The starting design was a 126-residue nanobody directed at a thioredoxin-like fold domain-containing protein from Alphaproteobacteria.

Starting design: QVQLVESGGALVQPGGSLRLSCAASGFTDDIIYYRWYRQAPGKEREWVAAIYSYTGTTTYEDSVKGRFTISRDDARNTVYLQMNSLKPEDTAVYYCAAKLWDDDGGIILDFDYQHWGQGTQVTVSS

Target: MKQTSKNTPLITRRAFVGAGAASAAFSILPTGALHADDMLENALSPRVIGNADAPIHVAEYYSMTCGHCADFHNNTYPKVKAKLIDEGIVRFELRPFPLDGLALRAHALVRAVPETKFFPLVKMLLAKQPVWARAADPVAELQKMARLAGIGTDEFNGIMQNRPLLEGIVNQRQKGIDQWRISSTPSFVVNDDSVLAGNMSYEEFAEALSAYGA

A model of the two together, with the target as the first chain:
């Protein structure tokens, strides 16, 4: 019997705050332990692009191995970025919803890099999804992609074994299920109000947002 | 075979306390999390609390925060739900669930599956 909970608003053990808060430097924590916590907090912090004052917030739940997600990001997202995000109308967030273990690995990879590299790396991996996700050895191809992005073997292997990061991503997927009943990808939560399920054209995406003043 | 067996359900008065136990056995892989769910008559099963095995992170549904505490005893392979300040609306069958890492490099292969116990009845009535 499979059922999902409706109520999971919070992960209460860690505050996800920006790296380098000066107040944390007064703690009695060792420098190494504080640095590791900051890196994990950053890896699990929201991944958002666009003006913070944009009137519309769109949060996409996506899977790195989902073909419809790749299609959206390759064929629709460029116009969304140019016409809505860059114009200050939409603030766009990516939230992980891995559909399988390979996707979980890919999500860990893109979240473990410096935040400024997150969106470019996601773009590269989704553009080349058929090359790595459907390869005979998908993890080996993912590692090759990571190397093109400057991620060496030891770093890659460390990311794949980073249990706190992997648990954090699993928890973020579960929050999507519990709070928004996400059951497929891509799915878009608009202004914390409605959910748009499925891939769509730019015209369909823009039309759906017109109710919110887009 | 993974087995989860809940116990500790009882009839209690409002304001009372109970501790539920979930004894786990038969694991072939590490556990990602344990969760407690509950289902009142005529209602959907709802999530109550979770504990993540590696980090020890706990999360709670809003209506139980500050009243319920989830914890683990690794030596006994047992998860507990300490329920304090019980209210009539806490009346439900309480279920334990667990999700495991898979053998494929310790990465989940089926995100929609988790193991369930049979449930234990908690009744809060004046």

Every structure and binding outcome described here was computed, not measured. Residues are numbered sequentially along each chain, without an antibody numbering scheme.

The binder's CDR1 and CDR2 loops lay along a helical stretch of the target from Arg163 to Asp178, with a salt bridge at each end. CDR3 touched the same stretch and reached across to the target's Pro98–Asp100 loop and the helix following it. Each replacement was made in the best binder so far, called the incumbent.

## Design 1: Phe111Leu

Phe111, in the binder's CDR3, rested against target Pro98, Leu99, Asp100, Leu104 and Arg173. Predicted engagement of the target intensified with Phe111Leu, and this design became the incumbent. Leucine gave up Leu104, kept the other contacts and added a backbone hydrogen bond to Arg173. The binder shifted, bringing its Tyr33 against target Gln174. A smaller, nonaromatic side chain probably allowed it to settle more closely.

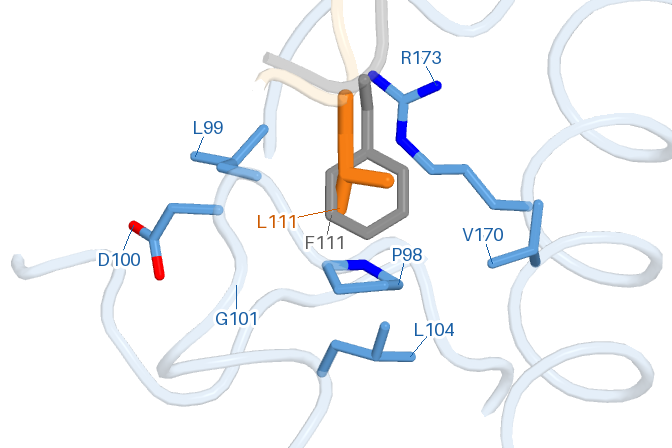
Phe111Leu is shown with the old side chain gray, the new one orange, and target residues, including Pro98, Leu99, Asp100 and Arg173, blue. These views use one predicted model apiece and draw its polar contacts as dashes; the discussion ignores those that don't recur across predictions.

## Design 2: Trp101Asp

Trp101 of CDR3 lay against target Arg163 and Leu166. The Trp101Asp variant was expected to bind far more weakly than the incumbent. It could not be placed reliably on the target. Although aspartate can pair with arginine, it presumably could not replace the broad packing surface of the indole ring.

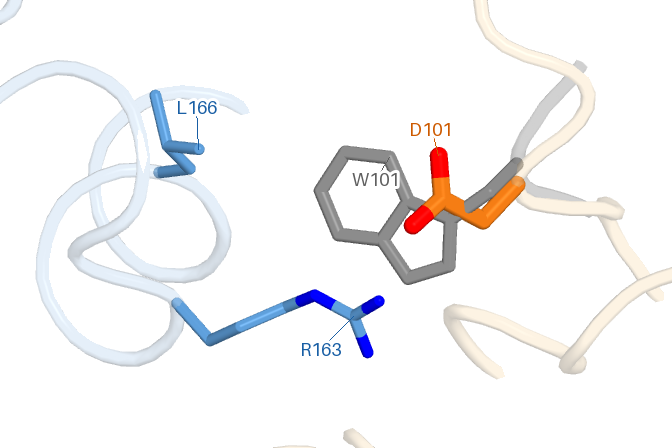
Trp101Asp is overlaid on the earlier pose, beside target Arg163 and Leu166.

## Design 3: Leu111Met

The incumbent's Leu111 touched target Pro98, Leu99, Asp100 and Arg173. Leu111Met appeared beneficial to predicted binding and was carried forward. Methionine preserved these contacts and the hydrogen bond to Arg173, reached target Val170, and formed a backbone-to-backbone hydrogen bond with Leu99. The pose shifted, and framework Glu44 gained a salt bridge to target Arg181. The flexible, unbranched side chain likely fitted better between the target's loop and helix.

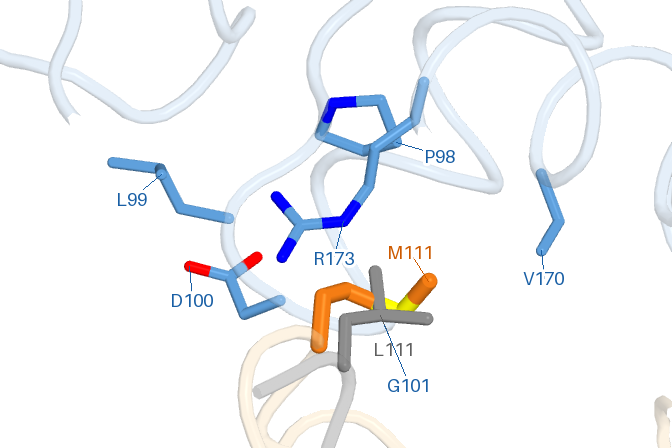
Leu111Met is shown among target Pro98, Leu99, Asp100, Gly101, Val170 and Arg173.

## Design 4: Ser53Arg

Ser53 of CDR2 only grazed target Glu167. Compared with the incumbent, Ser53Arg produced much looser modelled binding and was discarded. Arginine made a backbone hydrogen bond to Glu167 but no salt bridge, and binder Tyr54 gained packing there. However, binder Ile107 left target Val139, and binder Met111 lost its hydrogen bond with target Leu99. Accommodating extra bulk in CDR2 may have unsettled CDR3.

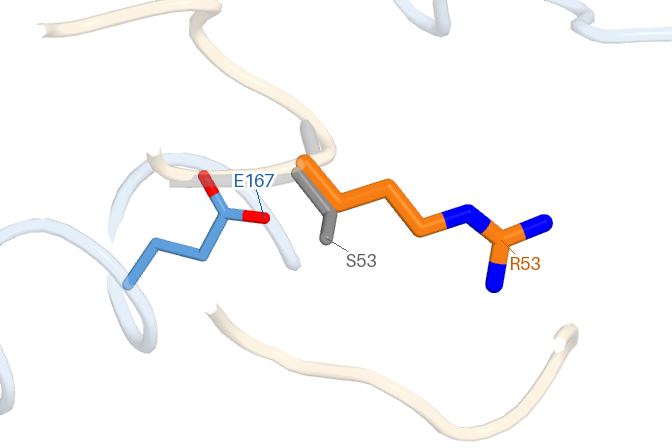
Ser53Arg is shown beside target Glu167, with the old binder overlaid on the new pose.

## Design 5: Tyr52Arg

Tyr52 of CDR2 covered target Glu167, Val170 and Asn171, hydrogen bonding to the last. Predicted engagement waned sharply with Tyr52Arg, and the incumbent stood. No dependable pose emerged. A positive charge near Glu167 was probably poor compensation for a ring that lay across the helix.

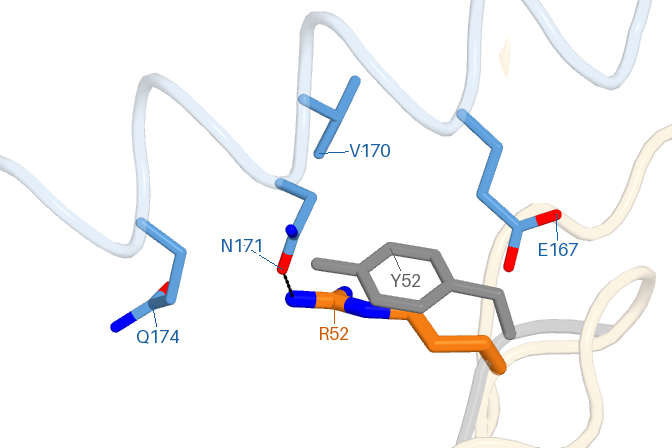
Tyr52Arg is shown with target Glu167, Val170, Asn171 and Gln174.

## Design 6: Met111Tyr

Binder Met111 linked the target's Pro98–Asp100 loop with its Val170 and Arg173. The Met111Tyr variant was expected to bind far more weakly than the incumbent, so methionine stayed. The variant's placement was uncertain, but both aromatic residues tried here fared worse than leucine and methionine, suggesting that a rigid ring suited the site poorly.

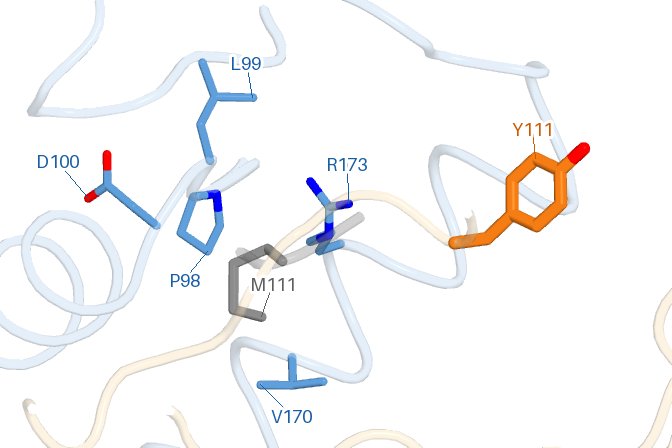
Met111Tyr is overlaid on the earlier pose, among target Pro98, Leu99, Asp100, Val170 and Arg173.

## Design 7: Asp112Leu

Asp112 of CDR3 formed a salt bridge with target Arg173. Asp112Leu appeared detrimental to predicted binding and was not kept. Leucine merely brushed the arginine. Binder Ile107 and Met111 parted from target Val139 and Val170, respectively, and binder Leu109 lost its hydrogen bond with target Gly101. The charge pair may therefore have positioned much of CDR3.

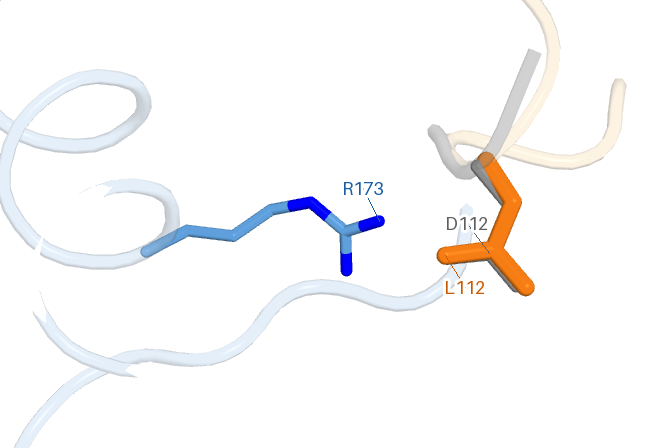
Asp112Leu is shown beside target Arg173.

## Design 8: Gly105Asp

Gly105 of CDR3 made a backbone hydrogen bond to the target's Arg105. Relative to the incumbent, Gly105Asp produced looser computed binding and was dropped. Aspartate found no lasting partner despite its complementary charge, and binder Ile107 lost contact with target Val139. The loop possibly needed a backbone shape that glycine adopts more readily.

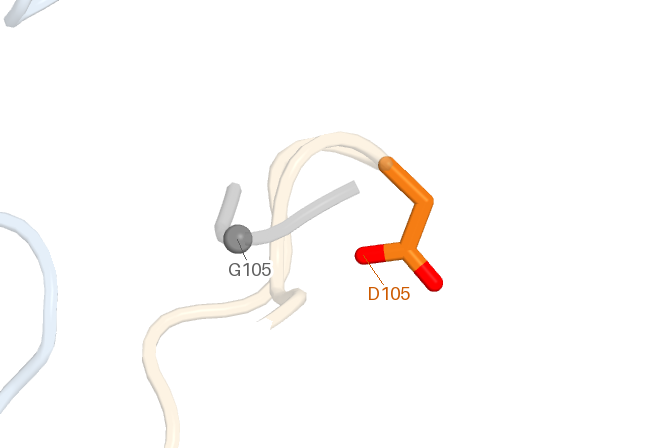
Gly105Asp is shown with the old binder overlaid on the new pose and no target residue near enough to draw.

## Design 9: Tyr54Asp

Tyr54 of CDR2 leaned on target Arg163 and Pro164 and made a backbone hydrogen bond to Glu167. Modelled engagement waned greatly with Tyr54Asp, and tyrosine was retained. Aspartate instead hydrogen bonded to target Asn171 in a shifted pose. New contacts formed, including binder Tyr52 against target Lys175, but others vanished, including the salt bridge from binder Glu44 to target Arg181. The ring had likely held the binder in register along the helix.

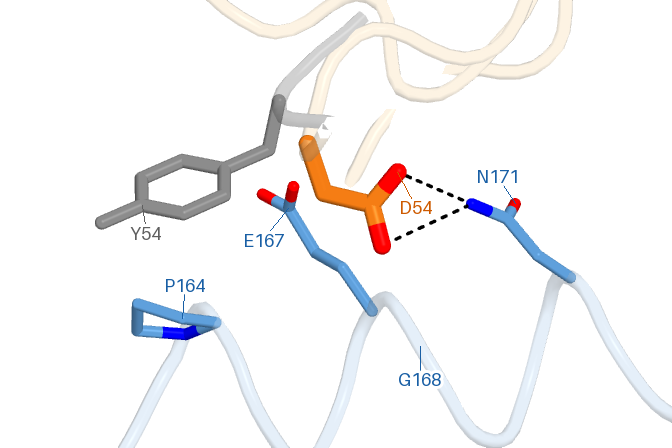
Tyr54Asp is shown near target Pro164, Glu167, Gly168 and Asn171, with the old binder overlaid on the new pose.

## Design 10: Arg35Gln

Arg35 of CDR1 lay against target Gln174 and formed a salt bridge with Asp178. The Arg35Gln variant was predicted to bind much more weakly than the incumbent and was set aside. It yielded no reliable pose. Shorter and uncharged, glutamine presumably could not secure this acidic end of the site.

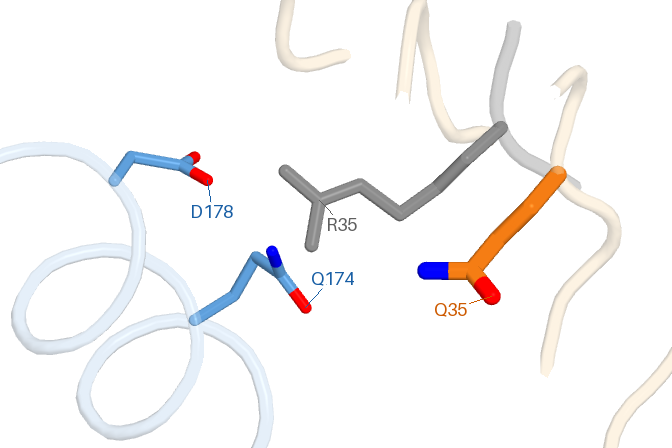
Arg35Gln is shown with target Gln174 and Asp178.

## Design 11: Leu109Asp

Leu109 of CDR3 shared a backbone-to-backbone hydrogen bond with target Gly101. Leu109Asp appeared detrimental to computed binding, leaving the incumbent in place. Aspartate lost that bond and only skimmed target Leu99, Asp100 and Gly101. Repulsion from Asp100 may have contributed, since a side chain can influence where its backbone sits.

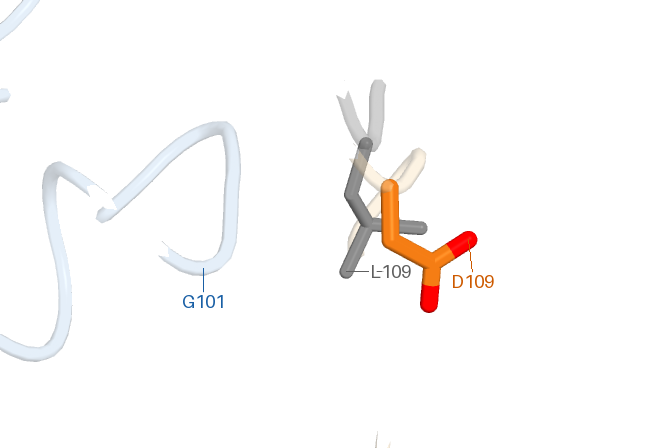
Leu109Asp is shown beside target Gly101.

## Design 12: Tyr52His

Binder Tyr52 combined packing against target Glu167, Val170 and Asn171 with a hydrogen bond to Asn171. Compared with the incumbent, Tyr52His produced far looser predicted binding and was not adopted. Its position on the target remained unresolved. Histidine is aromatic and can hydrogen bond, but it probably lacked tyrosine's reach and nonpolar surface.

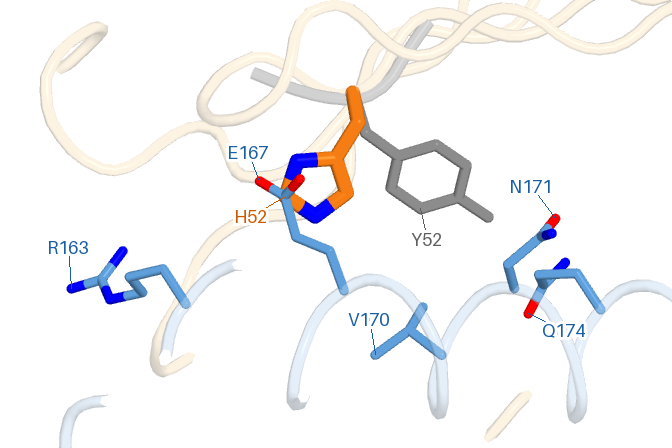
Tyr52His is overlaid on the earlier pose, near target Arg163, Glu167, Val170, Asn171 and Gln174.

## Design 13: Leu109Phe

Binder Leu109 held target Gly101 through its backbone. Computed engagement fell steeply with Leu109Phe, so leucine remained. The ring pressed against Gly101 without the hydrogen bond, and the pose moved. Binder Ile32 and Tyr52 lost target Val170, while binder Trp101 lost target Leu104. Added bulk, like added charge, seemed incompatible with the backbone pairing.

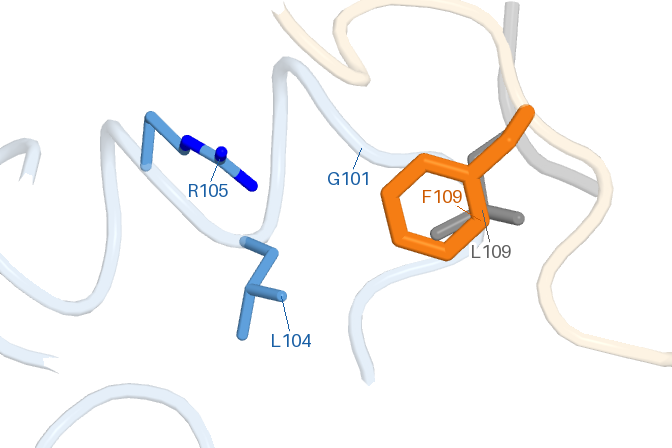
Leu109Phe is shown with target Gly101, Leu104 and Arg105.

## Design 14: Ser53Val

Binder Ser53 made only glancing contact with target Glu167. The Ser53Val variant was expected to show much weaker binding than the incumbent and was discarded. Valine touched Glu167 just as lightly, so the local contact did not explain the result. Elsewhere, binder Ile32, Tyr33 and Glu44 lost their respective contacts with target Val170, Gln174 and Arg181. Both valine and arginine may have distorted a loop shaped around a small residue.

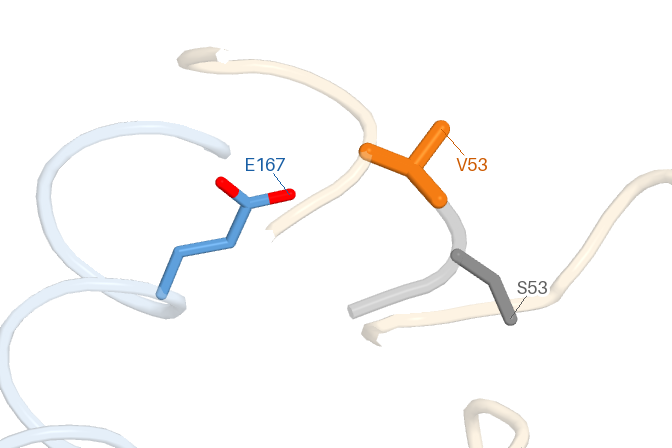
Ser53Val is shown beside target Glu167.

## Design 15: Gly106Thr

Gly106 of CDR3 scarcely reached target Gly101 and Arg105. Gly106Thr appeared highly detrimental to predicted binding and was not retained. No trustworthy pose was available to explain why. Threonine's branched side chain may have restricted a bend that glycine permitted.

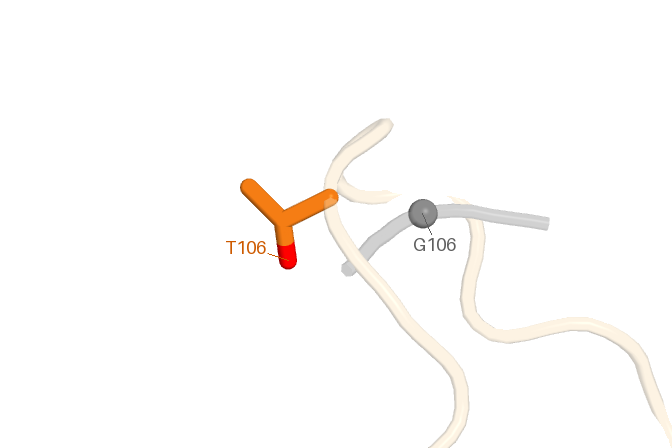
Gly106Thr is overlaid on the earlier pose, with no target residue near enough to draw.

## Design 16: Tyr52Ile

The ring of binder Tyr52 spanned target Glu167, Val170 and Asn171. Against the incumbent, Tyr52Ile produced far looser modelled binding and was rejected. Isoleucine kept only the packing against Asn171. As the pose shifted, binder Ile32 and Tyr33 gained contacts, but binder Tyr54 and Thr55 lost their backbone hydrogen bonds to target Glu167. Together, the replacements here suggested a need for tyrosine's combination of broad ring and polar tip.

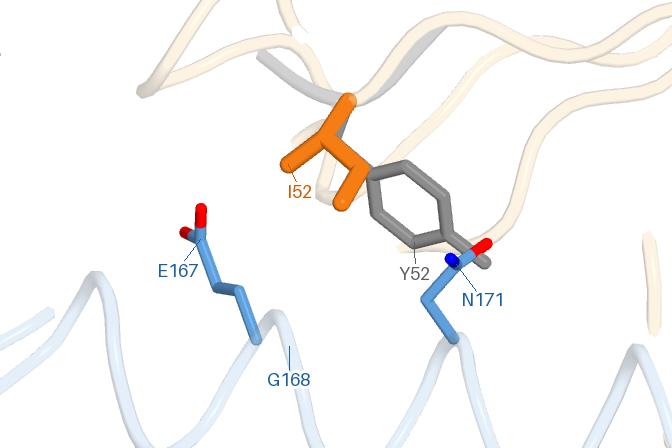
Tyr52Ile is shown near target Glu167, Gly168 and Asn171, with the old binder overlaid on the new pose.

## What the predictions favored

Design 3 was the best overall, with far better predicted binding than the start. Its only net change was Phe111Met, reached by way of leucine.

Final design: QVQLVESGGALVQPGGSLRLSCAASGFTDDIIYYRWYRQAPGKEREWVAAIYSYTGTTTYEDSVKGRFTISRDDARNTVYLQMNSLKPEDTAVYYCAAKLWDDDGGIILDMDYQHWGQGTQVTVSS

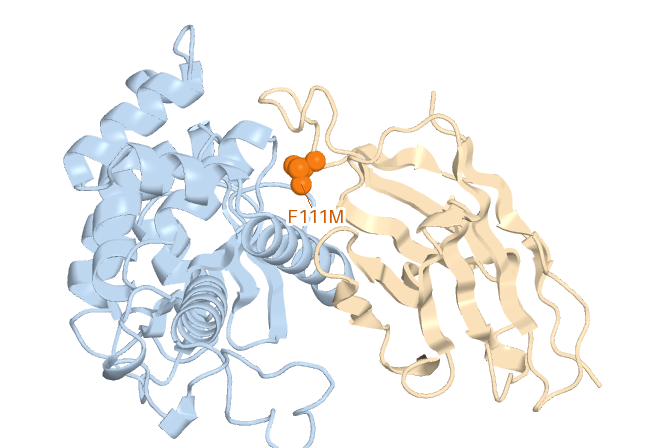
The final complex is shown with the target pale blue, the binder pale orange and the Phe111Met side chain as orange spheres.

Along the target's Arg163–Asn171 stretch, the predictions favored large aromatic side chains at binder Tyr52, Tyr54 and Trp101. Between the target's Pro98–Asp100 loop and its Val170 and Arg173, they preferred a flexible, nonaromatic hydrophobic residue at binder position 111, with methionine ahead of leucine. They also favored pairing binder Arg35 with target Asp178 and binder Asp112 with target Arg173, and keeping binder Leu109 with its backbone bond to target Gly101.

The changes to avoid, according to these predictions, were neutralizing either salt bridge, placing a ring at binder position 109 or 111, and enlarging binder Ser53, Gly105 or Gly106, whose small size probably maintained loop shape. Every newly introduced charge weakened predicted binding, even where the target offered an opposite charge nearby.